Q: A phenylalanine lies between two arginines on one strand of this target, a type II toxin-antitoxin system RelE/ParE family toxin from the Terrabacteria group. The binder is a nanobody, numbered sequentially along its chain.

The target is: MRYRIRFTAEAQREGNRLPGHVRQRILRLVEGQAADPYPTEAVELRDCPGFHRIRVDRRRLVYFVDEDAGIVWIIRTGLKHGPEFYQDLPSPG

The starting binder is: EVQLVESGGGLVQAGESLRLSCAASGSDIAFNDMGWYRQPPGKQREGVAAIDVLSDTEYAESVKGRFAISKANAKNTVYLQMNSLRPEDTAVYYCKVENPARDYWGQGTQVTVSS

Predicted structure:
Amino acid sequence: MRYRIRFTAEAQREGNRLPGHVRQRILRLVEGQAADPYPTEAVELRDCPGFHRIRVDRRRLVYFVDEDAGIVWIIRTGLKHGPEFYQDLPSPG
Amino acid sequence: EVQLVESGGGLVQAGESLRLSCAASGSDIAFNDMGWYRQPPGKQREGVAAIDVLSDTEYAESVKGRFAISKANAKNTVYLQMNSLRPEDTAVYYCKVENPARDYWGQGTQVTVSS
Repeated sequence: MRYRIRFTAEAQREGNRLPGHVRQRILRLVEGQAADPYPTEAVELRDCPGFHRIRVDRRRLVYFVDEDAGIVWIIRTGLKHGPEFYQDLPSPG
Repeated sequence: EVQLVESGGGLVQAGESLRLSCAASGSDIAFNDMGWYRQPPGKQREGVAAIDVLSDTEYAESVKGRFAISKANAKNTVYLQMNSLRPEDTAVYYCKVENPARDYWGQGTQVTVSS
């Protein structure tokens, strides 16, 4: 199955601030998620069921897979300063 | 701020081709779905072509096989190649960035196809 990829508004804003090499790594990861949204480096977040993250340097690629719609929602692409980074993750819509 | 500037419109004869460009600023098109819409004289704006983050494309039935949407992420620009133009393709063509918080539209570029 080929998933569609969508970025939330916050993920887009964070994306606009990415260093060039991080930007390219994130785009490559996201391209791979169309075929397999669960690469081995992905970790499901314990306190946010259904949400996953991949580390990219000091940044986190946080995403949610809507299996019914066939969409991988990119929720965050920003710097993680502490555990509050995962608070209030938006429901993809 | 997100801005979209369309260009490449004009007056052409039926059967000819045009290429539209949409230069984006304030947003990285690599992270967005992008689209072309058109508003024919006296009609509502309608979808023409779309391209997603993965560069997968969709087209209105009336333009399939004649129009091709593409993008150049390095230039932050979206294109619409319009071949085999018909008088019914006459419209103001708009570029759109799909953003979950709000849509962003360009100012439009006029395409007029005479028979």

How do they meet?

A: The binder's CDR1 faces the target's helical residues Q12, N16, R23 and L27, with its F31 against that phenylalanine, F7. CDR2 lies along the target's I5, CDR3 reaches Q12, and binder acids pair with the target's R2, R4, R6 and R23. Every structure and effect here comes from prediction rather than measurement.

Q: Does V53->L + E98->D enhance predicted binding?

A: No, it reduces it. The binder's V53 rests on the target's I5 and F7, and its E98 forms a salt bridge with R6. The mutant has no reliable pose. Leucine may crowd the strand, or the shorter aspartate may fall short of the arginine. The starting sequence remains the working design.

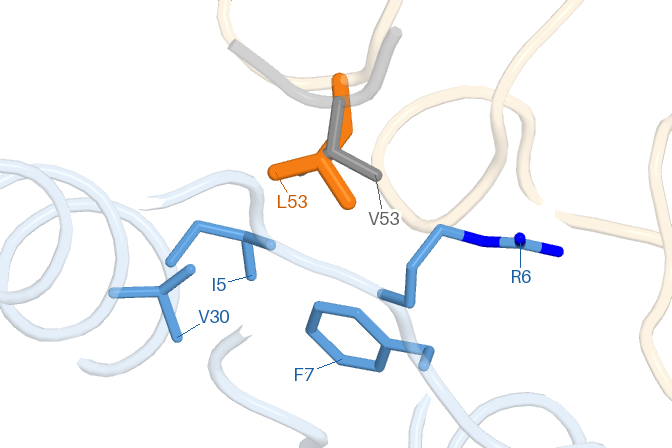
V53->L beside target I5, F7 and V30, with the old side chain gray, the new one orange and target residues blue. The close-ups each come from a single predicted structure, whose polar contacts are dashed; the description keeps to bonds found in a majority of the models.

Q: Does A30->N + L54->N undermine the working design?

A: No, it keeps pace in the predictions. N30 lies against the target's L27, as the alanine does. In CDR2, N54 gives up leucine's packing on the target's I5, E31 and A34 but hydrogen-bonds to the backbone of Y3, perhaps an even trade. Neither mutation is kept.

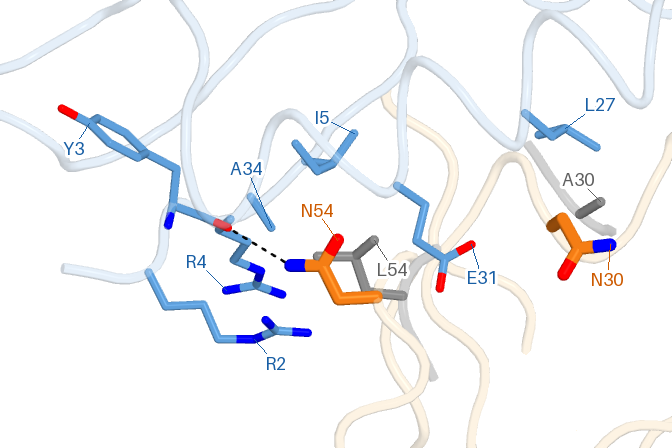
L54->N and A30->N near target Y3, I5, L27 and E31.

Q: If A30->T were the only difference, would predicted binding stay the same?

A: No, it would increase. Threonine keeps the contact with the target's L27, packs against and hydrogen-bonds to R23, and adds a backbone hydrogen bond to N16. Having both a methyl and a hydroxyl probably suits this partly greasy, partly polar patch. Although the binder's D33 loses its salt bridges, this becomes the working design.

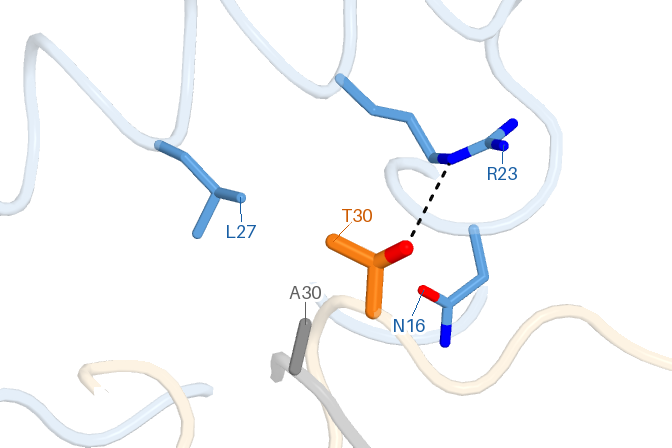
A30->T with target N16, R23 and L27.

Q: Does F31->M enhance modelled binding?

A: No, it reduces it sharply, leaving no dependable pose. The binder's F31 nestles among the target's F7, G15, N16, R23, I26 and L27. Methionine is also hydrophobic, but a flexible chain probably cannot fill that space as a flat, rigid ring does.

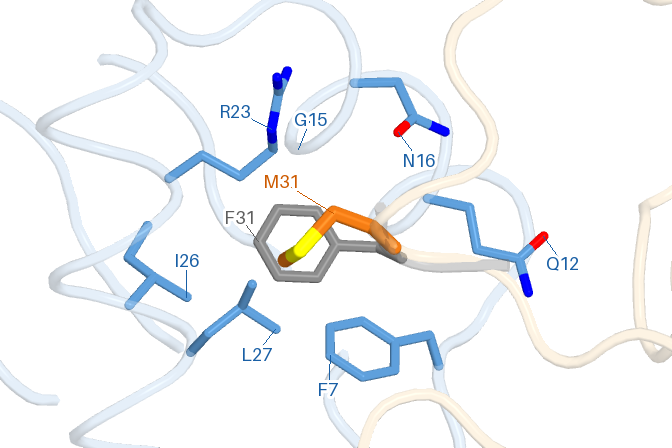
F31->M among target F7, G15, R23, I26 and L27.

Q: Does F31->L + N99->E undermine the working design?

A: Yes, severely, according to the predictions, which cannot place the mutant with confidence. Leucine removes the same ring, while glutamate puts a charge where the binder's N99 only grazes the target's A9 and Q12. Given the methionine result, losing the ring may be enough, though N99->E could contribute.

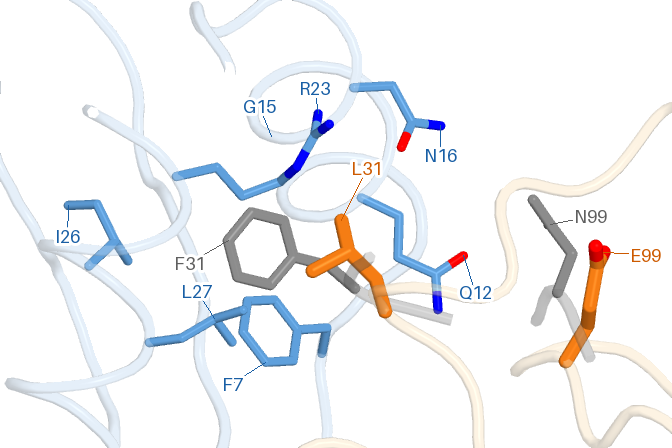
F31->L and N99->E with target F7, Q12, G15 and L27.

Q: With L54->E as the only difference, would predicted binding hold?

A: No, it would fall steeply, and the pose becomes uncertain. The binder's L54 packs against the target's I5, V30 and E31. Since neutral asparagine is tolerated here in a double mutant, polarity alone seems an unlikely cause. A negative charge next to the target's E31 is more plausible.

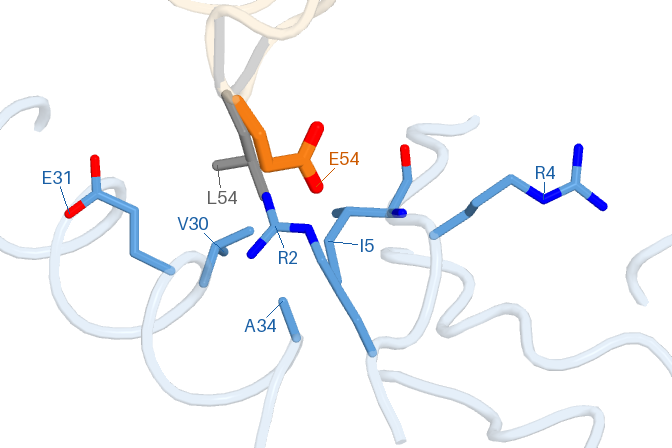
L54->E, laid onto the earlier design's pose, near target I5, V30 and E31.

Q: Does N99->Q + A101->P enhance predicted binding?

A: No, it reduces it. Despite its extra length, Q99 only brushes the target's Q12, and P101 loses alanine's faint contact with A9. Between them, the binder's P100 comes off the target's T8 and A9. CDR3 may sit less snugly, through either mutation.

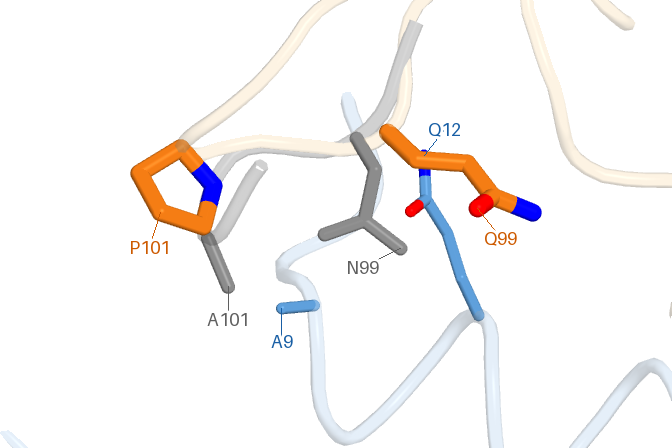
N99->Q and A101->P beside target A9 and Q12.

Q: Does I29->V + V53->Q undermine the working design?

A: Yes, predicted binding drops a long way, and no convincing pose emerges. The binder's I29 hardly reaches the target's N16, whereas V53 sits on F7. A polar amide may be a poor partner for that ring, although shortening I29 could also disturb CDR1.

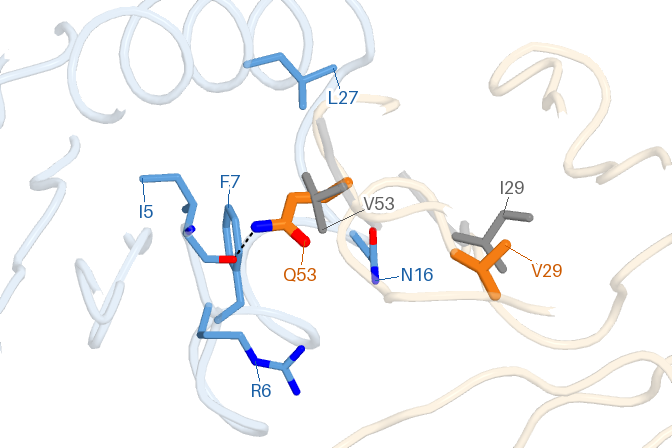
V53->Q and I29->V with target I5, F7 and N16.

Q: If N99->T + A101->G were the only difference, would modelled binding be the same?

A: No, it would be much weaker. T99 merely skims the target's Q12, and G101 makes no lasting contact. The binder's P100 leaves the target's T8, and its T30 loses the hydrogen bonds to N16 and R23. Glycine may loosen CDR3, but the contacts do not fully explain so large a drop.

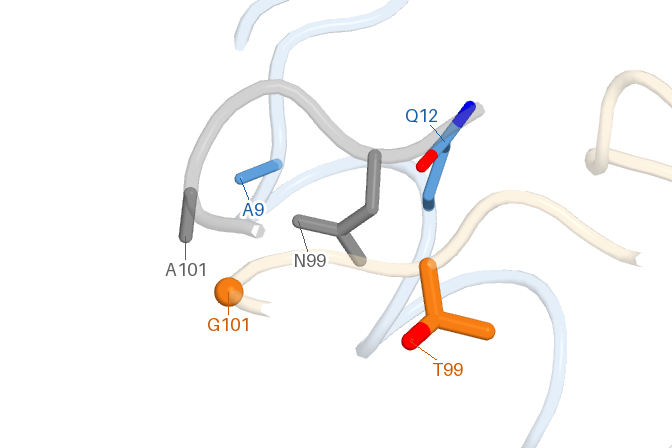
N99->T and A101->G beside target A9 and Q12.

Q: Does I29->L + D33->M enhance predicted binding?

A: No, it reduces it. M33 packs along the target's R6, which the aspartate only grazes, while L29 has no consistent contact. The binder's D28 and T30 lose their hydrogen bonds to the target's N16, and T30 its bond to R23, though S27 gains one to N16. A shifted CDR1, or one less acid near the arginines, may outweigh the new packing.

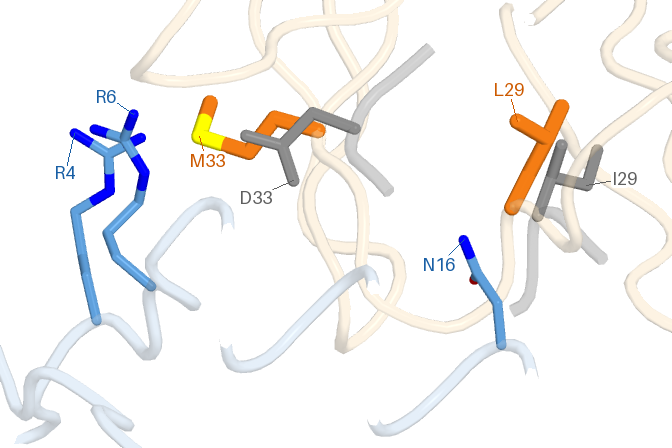
D33->M and I29->L with target R4, R6 and N16.

Q: Does E98->S + P100->W undermine the working design?

A: Yes, heavily, in the predictions, and the mutant finds no trustworthy pose. The binder's P100 rests on the target's T8 and A9, and E98 lightly touches Q12. Tryptophan may be too bulky or may relax a turn that proline holds, while serine removes an acid from a basic neighbourhood.

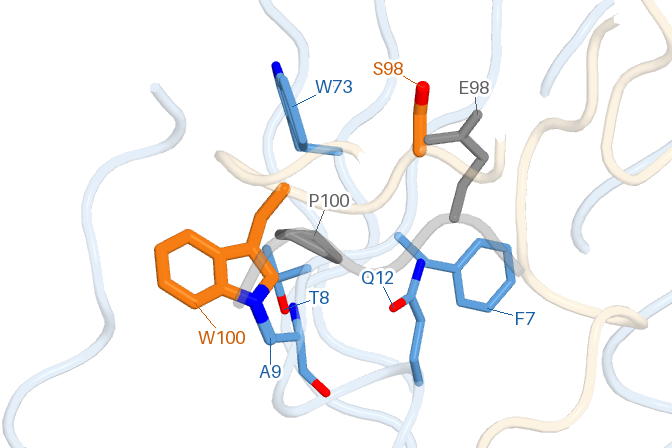
P100->W and E98->S near target T8, A9, Q12 and W73.

Q: Would predicted binding be unchanged with only N32->Q + D33->Q?

A: No, it would decrease greatly. The binder's N32 hydrogen-bonds to the target's Q12 and N16, but Q32 makes only a glancing contact with Q12. Q33 gains a hydrogen bond to the target's R6, while T30 loses its bonds to N16 and R23. The longer amide may be misplaced at position 32, and the lost charge at 33 could also matter.

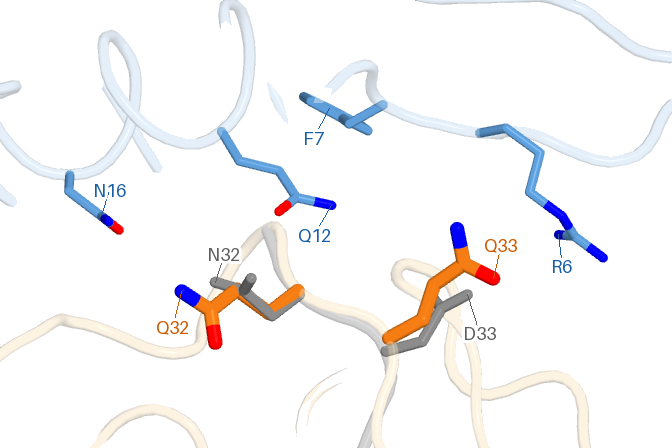
N32->Q and D33->Q with target R6, Q12 and N16.

Q: Does N32->L + L54->Y enhance modelled binding?

A: No, it weakens it greatly, with no credible pose. Leucine cannot make the binder's N32 side-chain hydrogen bonds to the target's Q12 and N16. Tyrosine may be too large where L54 meets the target's I5, V30 and E31. Either could be responsible.

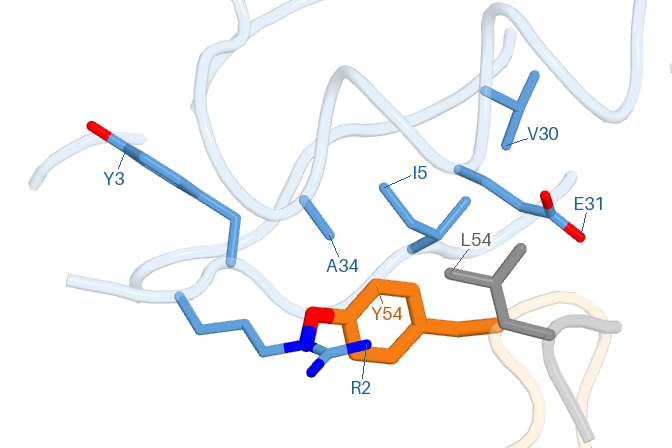
L54->Y near target I5, V30, E31 and A34.

Q: Does N32->Y + N99->S undermine the working design?

A: No, it builds on it, with stronger predicted binding. Y32 lays its ring against the target's Q12 and still hydrogen-bonds to N16. The small S99 makes a hydrogen bond to Q12, which N99 only skirts. Engaging that glutamine from two loops may be the benefit. The binder's T30 loses its hydrogen bonds here too, so they appear dispensable. Both mutations join the working design.

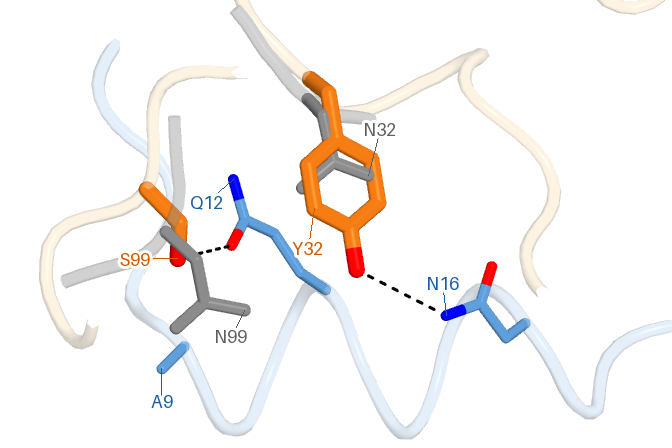
N32->Y and N99->S with target A9, Q12 and N16.

Q: If S27->R + D28->F were the only difference, would predicted binding remain the same?

A: Yes, roughly. R27 packs against the target's N16 in place of serine's hydrogen bond. F28 gives up the salt bridge with the target's R23, but lies against N16 and R23 and keeps the backbone bond to N16. The binder's Y32 loses its bond to N16. Packing seems to offset the lost polar contacts, and the working design stays as it is.

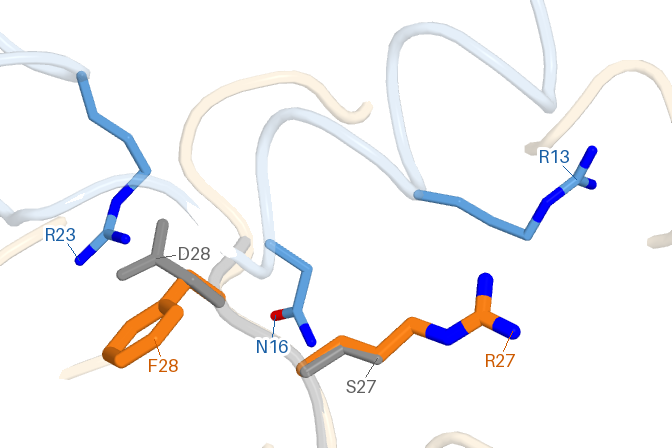
D28->F and S27->R near target R13, N16 and R23.

Q: Does T30->M + D52->Q enhance predicted binding?

A: Yes, it does. In the working design, T30 only brushes the target's R23, Q24 and L27, and D52 has no steady partner. M30 packs on the target's R23 and L27, and Q52 on R4, so longer side chains may be closing gaps. The binder's D33 regains a salt bridge with R4, while F31 shifts from the target's I26 and L27 toward N16. Both mutations are carried forward, their separate shares unknown.

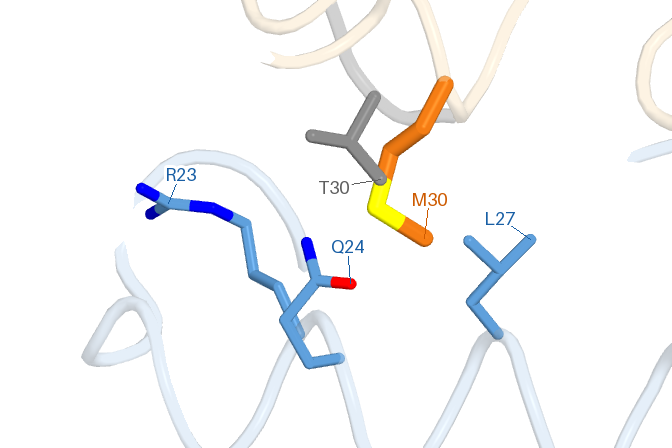
T30->M with target R23, Q24 and L27.

Q: Does S27->K + Q52->V undermine the working design?

A: Yes, predicted binding falls far, and the pose is no longer reliable. The binder's S27 only just meets the target's N16, while Q52 lies along R4. Arginine is tolerated at 27 in another pair, so suspicion leans toward the short, branched valine, without clearing lysine.

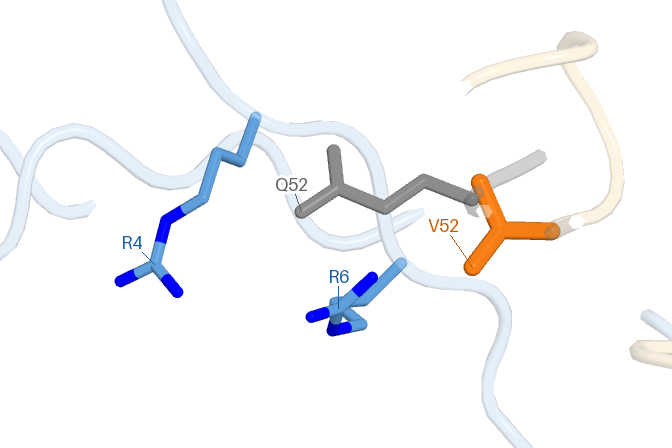
Q52->V beside target R4 and R6.

Q: With Y32->H + A101->P as the only difference, would modelled binding stay level?

A: No, it would increase, and both are kept. H32 gives up tyrosine's bond to the target's N16 but both packs on and hydrogen-bonds to Q12. The binder's S27 now bonds to N16 and its E98 pairs with R6, though P100 leaves T8. P101 has no stable target contact and also appears in a weaker mutant, so any help from it probably depends on its surroundings.

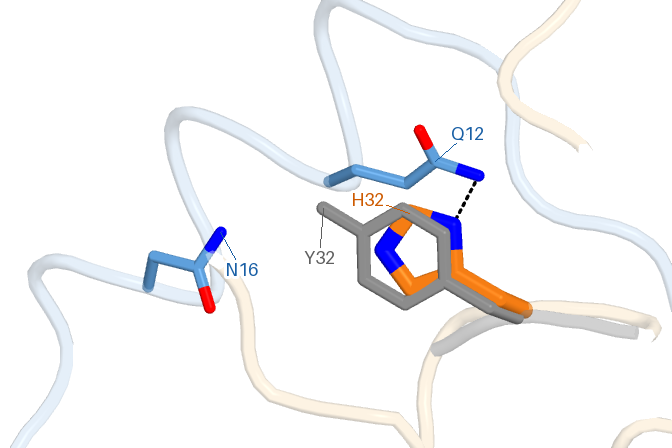
Y32->H with target Q12 and N16.

Q: Which design is best overall?

A: This latest one, with a confidently modelled interface and far better predicted binding than the start. Relative to the start, it carries A30->M + N32->H + D52->Q + N99->S + A101->P.

Its sequence is: EVQLVESGGGLVQAGESLRLSCAASGSDIMFHDMGWYRQPPGKQREGVAAIQVLSDTEYAESVKGRFAISKANAKNTVYLQMNSLRPEDTAVYYCKVESPPRDYWGQGTQVTVSS

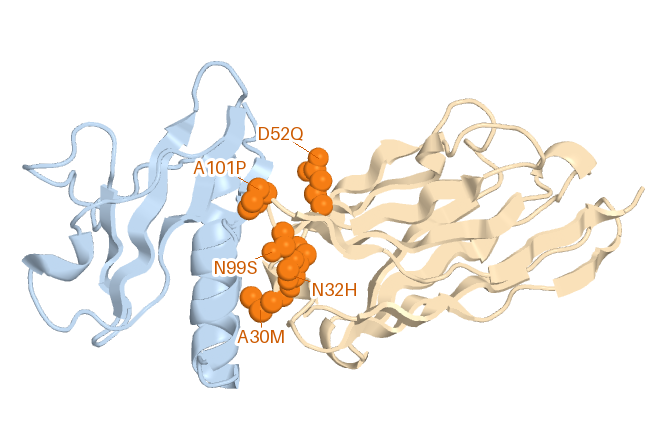
The final complex, with the target pale blue, the binder pale orange and side chains that differ from the start as orange spheres.

Q: What does this target want from a binder?

A: The predictions favor a CDR1 built around phenylalanine at 31, set against the target's F7, G15 and R23. Beside it, they favor a side chain at 30 that reaches the target's R23 and L27, such as methionine. A hydrogen-bonding ring at binder position 32 and serine at 99 suit the target's Q12.

Along the strand, they favor glutamine at binder position 52 against the target's R4, valine at 53 on F7, and an uncharged, medium-sized residue at 54. The binder's D33, D56 and E98 meet the strand's arginines, and its P100 ends up against the target's W73. Binder positions 27 and 28 appear more forgiving.

The predictions argue most directly against replacing the binder's F31 with methionine or putting glutamate at 54, near the target's E31. Leucine at 31, leucine or glutamine at 32 or 53, valine at 52, and large rings at 54 or 100 also look unfavorable, though that evidence comes only from paired mutations.